Biochemist: The target is ribonuclease P protein component 2 from a Candidatus Aenigmatarchaeota archaeon, possibly one domain of it: MKLKSMPSLRAKKRYVVFKLHTEDELSYANVRNAVYGSLEEWLGQKEMAVADVRLIQNLWNPKSHTGFIRCGHQHADAVSMGLALVHQIGDSKVAFQTVGVAGTIKSGKRKLEHARY

The starting binder is an antibody Fv: VH: EVKLVESGEGLVKPGGSLKLSCAASGFTFRYFDMSWVRQTPEKRLDWVAYIKYNGSQKYYADTVKGRFTISRDNARNTLYLQMSSLKSEDTAMYYCTRDQGPDEGHGLDVWGTGTTVTVSS VL: DIVMTQSQKFMSTSVGDRVSVTCKASQNINNNLAWYQQKSGQSPKVVIYSASNRYSGVPDRFTGSGSGTDFTLTISNVQSEDLAEYFCHQSYSYPRTFGGGTKLEIK

Backbone model:
């Protein structure tokens, strides 16, 4: 069975595009732990599963600290709120900025190109 | 230290069954997708199975579908592979891997040390 | 299924040289390609992900390039510890598939 979904099925997904503000270099694994940990606390385990949350490693930029979180279209605001609750990763002070919410990766990349920091 | 350690090696006759385990430590296991990958005696790498971080989604290679079951116990930080109806072509070193996810994801960034399955008459 | 082809099974080089390992995908996989290094008796280790990003701790003499269907792992200033087999791997779709491997020999 092919694993790719039809375009109409993917239209139920959204990408929360974010910039992580920090003075430090952060590893993908630490960012993933912080994102999933905050969303788990904010949403609970059941709602996090319903939201189908996934931080996309391939789209994480370790230099600019930008990334994409895929989730169900009804949960984009909740995901953005959960990110906003993160103020520290390890010993590093951080702030998440939701750059935009996009229906496709291409559109999300355009939002990053036009973002103001 | 991030670690994956497989166990359950065995010599099994065709048609037999075996269950592999993988103990994870050094990271928050329930936040990461996992896969099994095997390396044949000819050194080819074959992806075997995938399981989502919360267990809600599983994928299998066509060659093992219906015979192998991947599962996880997030409370015990353990990944499993239940193998049944084993064939000689299932003979391989089996690696537990930390998977970054399907679709727009990539890569198997942490590999275990491997455990050997031999299927021989 | 996406077939990943590494046309050279063996490559020989000398310390200090530059070597390129190639990998071709049977269809467009964008940048969903990783390179793994496997030394004798060890499990594979990722060296490059997303076609061109070095994994943490990988020396900068390892570079990945390419997109779409044609990908290259380049090792500049080859060192004796680079003796290994190198595999490419696509993560674009399931089933995930690997190249057949390229064994690098150091003279």
């Amino acid at each position: 069975m092919k694993l790719k979904s039809m375009p109409s099925l993917r239209a139920k997904k959204r990408y929360v595009v974010f910039k992580l503000h920090t003075e430090d270099e952060l590893s993908y694994a630490n960012v993933r732990n912080a994102v999933y940990g905050s969303l788990e606390e904010w949403l609970g385990q059941k709602e996090m599963a319903v939201a189908d949350v996934r931080l996309i490693q391939n789209l994480w930029n370790p230099k600019s600290h930008t990334g994409f979180i895929r989730c169900g279209h009804q949960h984009a605001d909740a995901v953005s709120m959960g990110l906003a609750l993160v103020h520290q990763i390890g010993d590093s002070k951080v702030a998440f900025q939701t750059v935009g919410v996009a229906g496709t990766i291409k559109s999300g990349k355009r939002k990053l190109e036009h973002a103001r920091y | 230290e991030v670690k994956l350690v497989e166990s359950g090696e065995g010599l099994v006759k065709p048609g037999g069954s075996l269950k592999l385990s993988c103990a994870a430590s050094g990271f928050t296991f329930r936040y990461f997708d996992m896969s099994w990958v095997r390396q044949t005696p000819e050194k080819r790498l074959d992806w075997v199975a995938y399981i989502k971080y919360n267990g809600s989604q599983k994928y299998y290679a066509d060659t093992v579908k219906g015979r192998f079951t991947i599962s996880r116990d997030n409370a015990r930080n353990t990944l499993y592979l239940q193998m049944s109806s084993l064939k000689s072509e299932d003979t391989a070193m089996y690696y537990c891997t930390r998977d970054q996810g399907p679709d727009e994801g990539h890569g198997l960034d942490v590999w275990g040390t491997g455990t050997t399955v031999t299927v021989s008459s | 299924d996406i077939v990943m082809t590494q046309s050279q099974k063996f490559m020989s080089t000398s310390v200090g040289d530059r070597v390129s390992v190639t990998c071709k995908a049977s269809q467009n996989i964008n940048n969903n390609l990783a390179w793994y290094q496997q030394k004798s008796g060890q499990s594979p280790k990722v060296v490059i992900y997303s076609a061109s990003n070095r994994y943490s701790g990988v020396p900068d003499r390892f570079t990945g390039s390419g997109s779409g269907t044609d990908f290259t792992l380049t090792i500049s200033n080859v060192q004796s510890e680079d003796l290994a087999e190198y595999f490419c791997h696509q993560s674009y779709s399931y089933p995930r598939t690997f190249g057949g491997g390229t064994k690098l020999e150091i003279k």

How does it sit?

Structural biologist: All structures and outcomes here are model predictions, with nothing measured. H: and L: mark the binder's heavy and light chains, each numbered sequentially. CDR-H1 lies against the target helix bearing Arg32, Tyr36 and Glu40. CDR-H2 meets the target loop from Asp52 to Arg54, and CDR-H3 reaches target Arg54, Gln57, Asn58 and Arg70. The light chain's hydrogen bonds go to target Asn58.

Biochemist: In the first trial, does H:Arg30Lys/L:Tyr49Gln/L:Tyr94Gly strengthen, weaken or preserve binding?

Structural biologist: Preserves it, by this estimate, so the starting design remains the current lead. The pose shifts, but lysine in CDR-H1 keeps arginine's salt bridge to target Glu40. Framework position L:49 has no stable contact either way, and L:Tyr94 in CDR-L3 only grazed target Leu3, so there was probably little to lose.

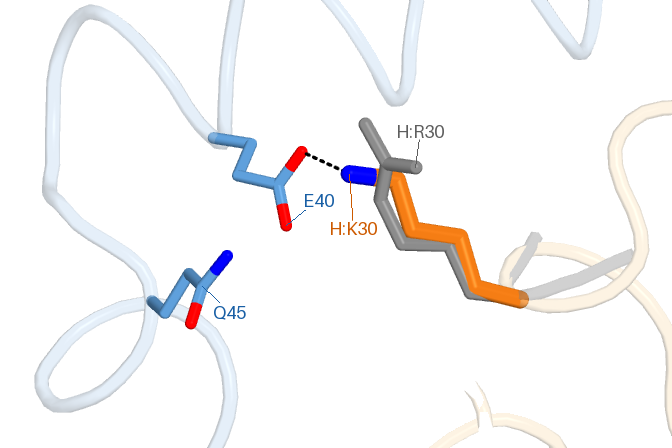
H:Arg30Lys beside target Glu40 and Gln45, with the old side chain gray, the new one orange and target residues blue. Dashes in these pictures mark polar contacts in a single prediction; the text counts only contacts that most of the models share.

Biochemist: Would L:Asn32Asp bind better or worse than the current lead?

Structural biologist: Worse, in the prediction. Both side chains merely brush target Asn58 from CDR-L1, so the contacts don't explain it. A negative charge there may be unwelcome.

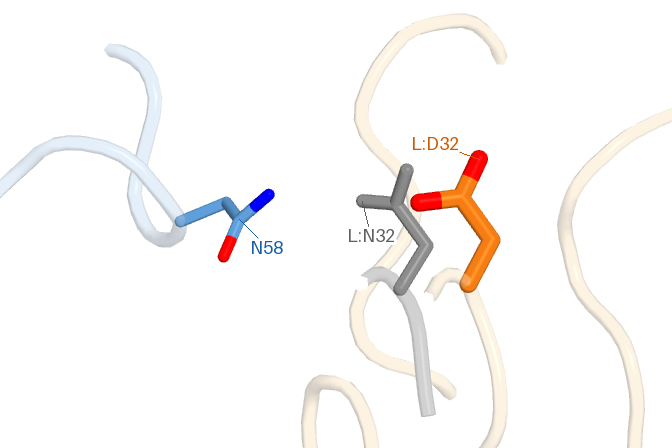
L:Asn32Asp with target Asn58.

Biochemist: After L:Ser50Asn, does binding go down?

Structural biologist: Yes, predicted binding drops. This CDR-L2 position still packs against target Asn58 and hydrogen-bonds to it, and H:Thr28 even gains a bond to target Asn33. The contacts offer no clear cause.

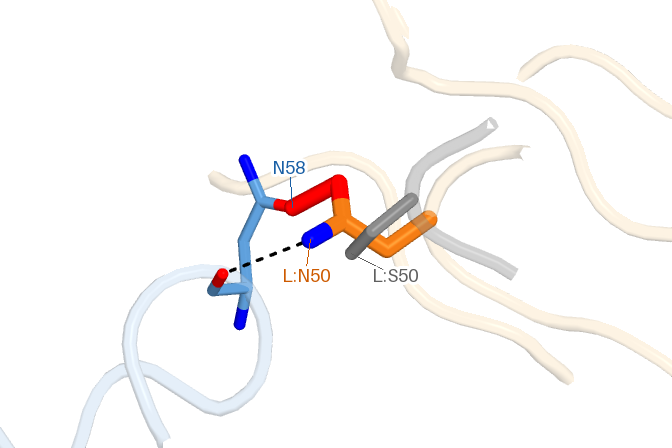
L:Ser50Asn with target Asn58.

Biochemist: If I were ordering H:Tyr31Ala, should I expect better or worse binding?

Structural biologist: Expect far worse. The tyrosine in CDR-H1 rests on target Asn33, Tyr36, Gly37 and Glu40, hydrogen-bonds to Glu40, and bonds to target Arg32 through its backbone. With alanine the model finds no reliable pose, presumably because a methyl group cannot cover that helix face.

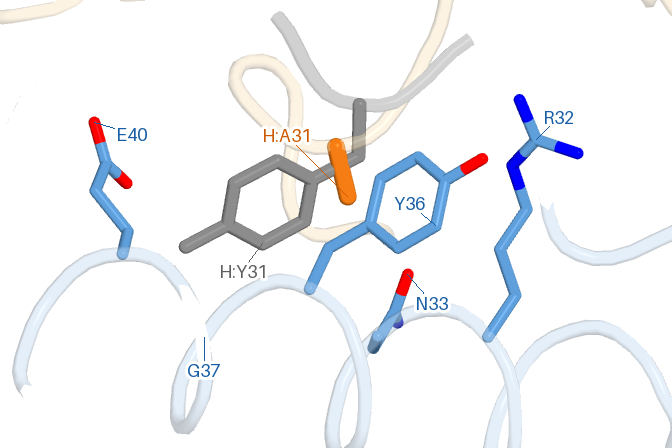
H:Tyr31Ala with target Arg32, Asn33, Tyr36, Gly37 and Glu40.

Biochemist: Does H:Pro102Trp hold on as well as the current lead?

Structural biologist: No, it is predicted to hold less well. Proline in CDR-H3 packs against target Arg54, whereas tryptophan finds no lasting contact, and L:Ser50 loses its bond to target Asn58. Proline's compact, rigid ring may help shape the loop.

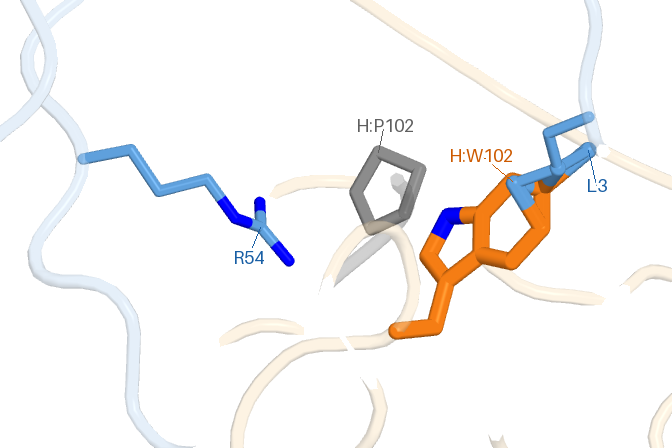
H:Pro102Trp with target Leu3 and Arg54.

Biochemist: What is your best estimate for H:Tyr53Arg?

Structural biologist: It weakens binding greatly, by this estimate. The CDR-H2 tyrosine packs against target Tyr36 and hydrogen-bonds to the backbone of target Val53. Arginine yields no trustworthy pose, so I can only infer that a flexible cation is a poor substitute for that ring.

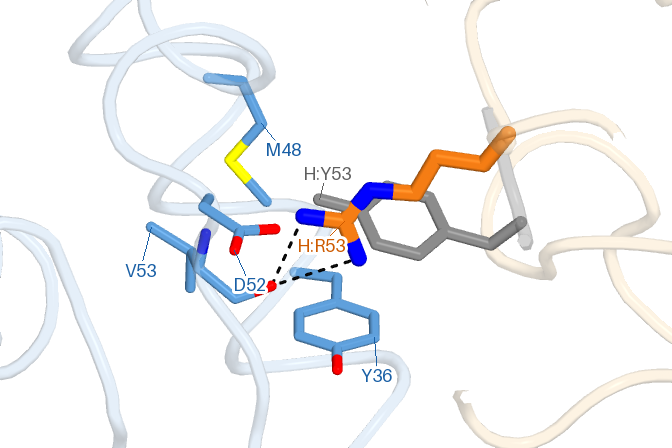
H:Tyr53Arg with target Tyr36, Met48, Asp52 and Val53.

Biochemist: Would H:Gly101Leu bind better or worse?

Structural biologist: Worse, according to the model. Glycine in CDR-H3 just grazes target Arg54, while leucine packs against target Arg54, Ile56 and Arg70. But the pose shifts. Despite new contacts from H:Thr28 and H:Tyr53, H:Tyr31 loses its bond to target Arg32 and its packing on Gly37, and H:Tyr50 loses its bond to target Arg54. The added bulk seems to displace more useful contacts than it makes.

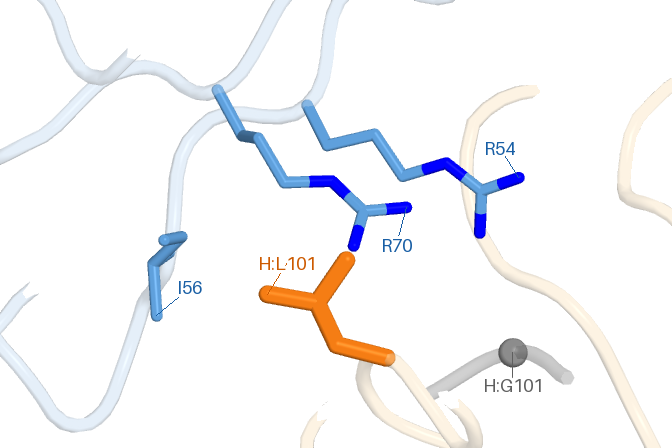
H:Gly101Leu with target Arg54, Ile56 and Arg70, the old binder laid onto the new pose.

Biochemist: Does binding fall after H:Phe32Tyr/H:Glu104Asp/H:His106Phe?

Structural biologist: No, predicted binding rises, and this becomes the current lead. H:Tyr32 keeps the ring against target Arg32 and adds a hydrogen bond. In CDR-H3, the shorter H:Asp104 bonds to the backbone of target Gln57, giving up a salt bridge to target Arg70 and a bond to Asn58. H:Phe106 keeps histidine's packing on target Gln57 but not its Asn58 contacts. The pose shifts, and H:Thr28 gains a bond to target Asn33. No single change can be given the credit.

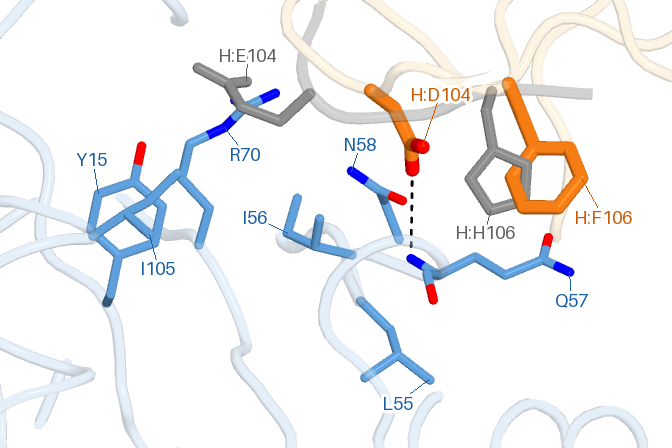
H:Glu104Asp/H:His106Phe with target Ile56, Gln57, Asn58 and Arg70.

Biochemist: Would ordering H:Tyr31Trp get me a better or worse binder?

Structural biologist: Neither, the prediction is about level, so tyrosine stays. Tryptophan keeps the backbone bond to target Arg32 and the packing on Asn33 and Tyr36. It trades a bond to the backbone of target Gly37 for packing on Gly37 and Glu40. Given the alanine result, a broad ring seems to be what counts.

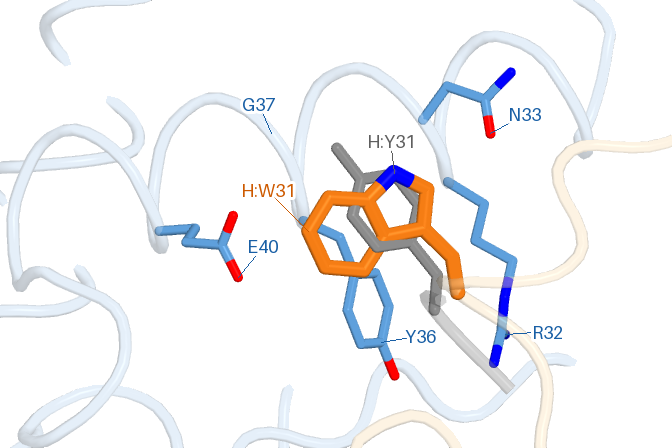
H:Tyr31Trp with target Arg32, Asn33, Tyr36, Gly37 and Glu40.

Biochemist: Does L:Tyr49Glu hold on as well as before?

Structural biologist: No, less well in the model. Either framework residue only skims target Asn58, but the pose shifts. H:Gln100 and H:Phe106 lose target Gln57, and L:Ser50 loses target Asn58, though H:Arg98, H:Asp103 and H:Asp104 find new contacts. Glutamine was tolerated here alongside other changes, so the charge may be responsible.

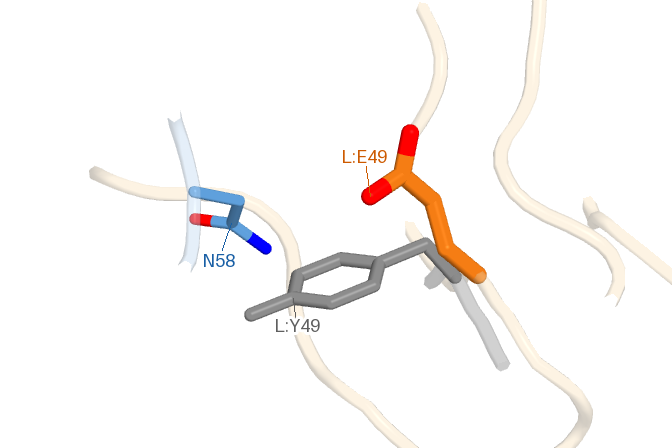
L:Tyr49Glu with target Asn58, the old binder laid onto the new pose.

Biochemist: Does H:Tyr53Ile/H:Asp104His/H:Gly105Thr strengthen, weaken or preserve binding?

Structural biologist: Weakens it, by this estimate. In the current lead, H:Tyr53 bonds to the backbone of target Met48, and isoleucine makes no stable contact. H:His104 swaps the bond to target Gln57 for one to Asn58 and packs against target Ile105. H:Thr105, like glycine, hardly reaches the target. Losing the tyrosine is a plausible cause, given the arginine result, but this trial doesn't isolate it.

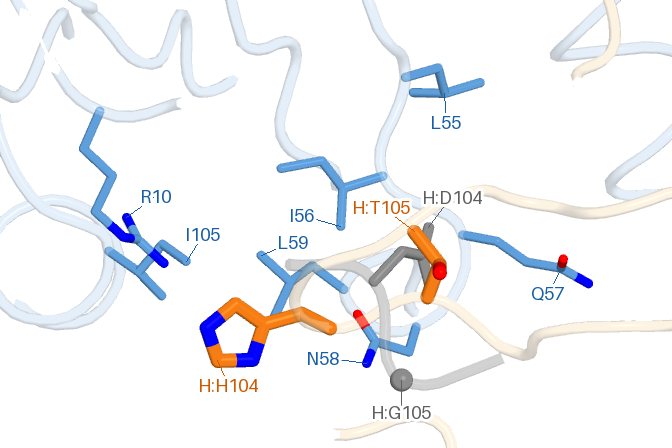
H:Asp104His/H:Gly105Thr with target Ile56, Gln57, Asn58 and Ile105.

Biochemist: Would H:Arg30Gly/H:Asp103Gln/L:Ser50Pro bind better or worse than the current lead?

Structural biologist: Worse, as computed. Glycine forfeits the salt bridge to target Glu40, and proline has no hydroxyl to bond with target Asn58. H:Gln103 makes a backbone bond to target Arg70, which aspartate only brushed. As the pose shifts, H:Asp104 pairs with target Lys13, and H:Arg98 reaches target Gln57 while H:Gln100 and H:Phe106 lose it. The blame can't be divided among the changes.

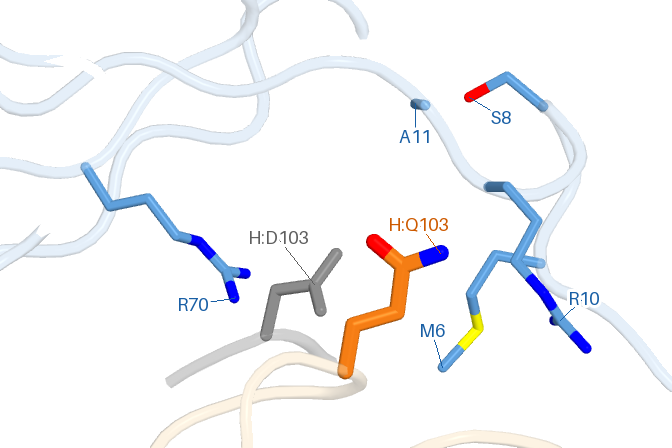
H:Asp103Gln with target Arg10 and Arg70, the old binder laid onto the new pose.

Biochemist: After H:Gln100Ser, does binding go down?

Structural biologist: No, predicted binding goes up a great deal, making this the current lead. Glutamine in CDR-H3 hydrogen-bonded to target Gln57, while serine only grazes target Gln57 and Arg54. The gains are elsewhere: H:Asp104 now packs against target Ile56 and Gln57, and H:Asp109 bonds to that Gln57. A smaller side chain probably lets the rest of the loop settle closer.

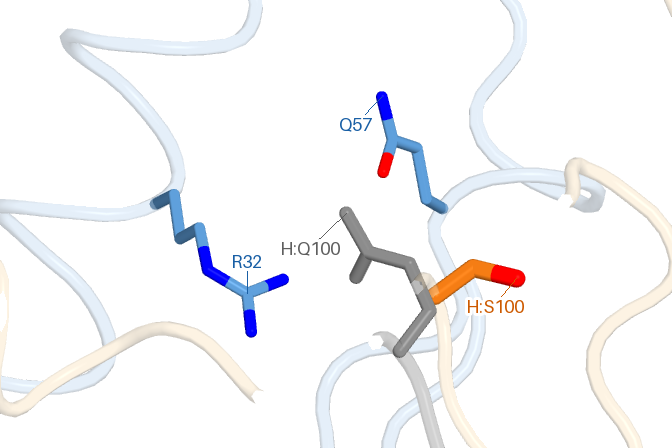
H:Gln100Ser with target Arg32 and Gln57.

Biochemist: On this background, would H:Tyr31Trp be a better or worse order?

Structural biologist: Neither, it is predicted to be about the same, and tyrosine stays. Tryptophan covers the same helix face plus target Gly37, but lacks the hydrogen bond to Glu40. H:Pro102 gains a backbone bond to target Arg70, while H:Tyr53 loses one to target Val53. These exchanges apparently cancel.

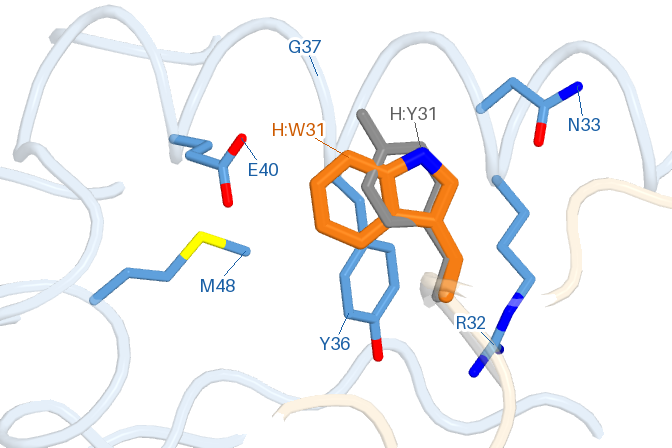
H:Tyr31Trp with target Arg32, Asn33, Tyr36, Gly37, Glu40 and Met48.

Biochemist: Does H:Lys52Tyr hold on as well as before?

Structural biologist: Yes, just as well in the model, so the current lead stands. The CDR-H2 lysine forms a salt bridge with target Asp52 but sits near the like charge of target Arg54. Tyrosine removes both attraction and repulsion, only brushing those residues and target Arg70 in a shifted pose. The lysine's charge may bring little net benefit.

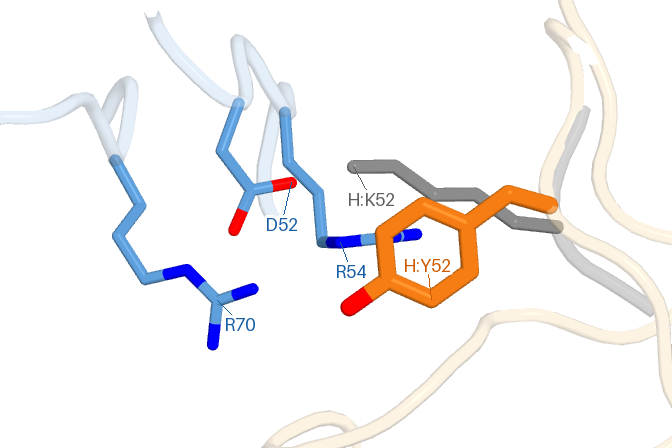
H:Lys52Tyr with target Asp52, Arg54 and Arg70.

Biochemist: And does H:Lys52Met strengthen, weaken or preserve binding?

Structural biologist: Strengthens it, by this estimate, and it becomes the current lead. Methionine also drops the charge, but packs against target Asp52 and Arg54. New contacts link H:Gln57 to target Arg54, H:Asn54 to target Ala49 and H:Tyr31 to target Gly37, although H:Asp104 leaves target Ile56 and H:Asp109 loses target Gln57. Since tyrosine brought no gain, neutrality alone seems insufficient, and the flexible chain's fit probably matters.

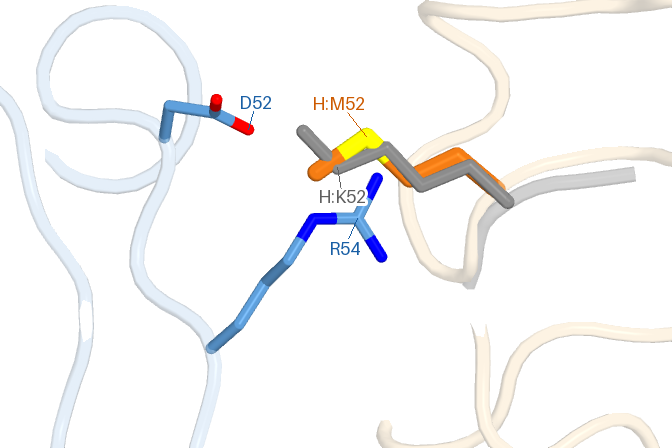
H:Lys52Met with target Asp52 and Arg54.

Biochemist: Which design is best overall?

Structural biologist: The one carrying H:Phe32Tyr/H:Lys52Met/H:Gln100Ser/H:Glu104Asp/H:His106Phe, with the light chain unchanged. It is predicted to bind far better than the start, with a confidently modelled interface.

Its sequence is: VH: EVKLVESGEGLVKPGGSLKLSCAASGFTFRYYDMSWVRQTPEKRLDWVAYIMYNGSQKYYADTVKGRFTISRDNARNTLYLQMSSLKSEDTAMYYCTRDSGPDDGFGLDVWGTGTTVTVSS VL: DIVMTQSQKFMSTSVGDRVSVTCKASQNINNNLAWYQQKSGQSPKVVIYSASNRYSGVPDRFTGSGSGTDFTLTISNVQSEDLAEYFCHQSYSYPRTFGGGTKLEIK

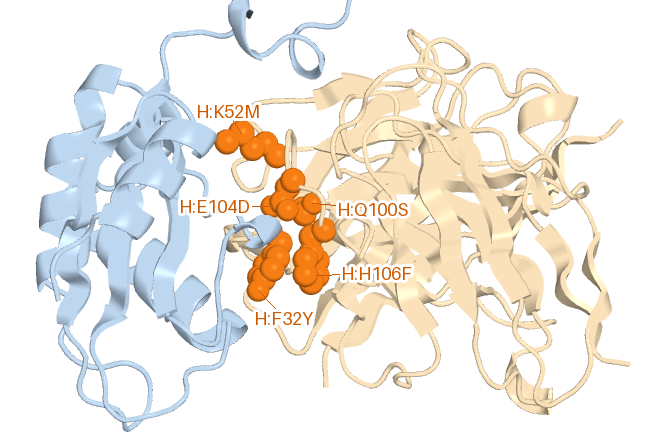
The whole final complex, with the target pale blue, the binder pale orange and side chains that differ from the start as orange spheres.

Biochemist: So what does this target want from a binder?

Structural biologist: Against the target helix around Tyr36, the predictions favor aromatic rings: tyrosine or tryptophan at H:31 and tyrosine at H:53. H:Tyr32 lies against target Arg32, and a positive residue at H:30 pairs with target Glu40.

Around target Arg54, they favor neutral, flexible methionine at H:52 and proline at H:102, with H:Asp33, H:Tyr50 and H:Gln57 supplying polar partners. Near target Gln57 and Asn58, they favor small serines at H:100 and L:50. H:Asp104 and H:Phe106 also sit there, though their benefit appears only as part of a combined change.

They argue against shrinking H:31 to alanine, replacing H:Tyr53 with arginine, adding bulk at H:101 or H:102, and putting acids at L:32 or L:49. Here, how the whole loop settles seems to matter more than the contacts any one side chain adds.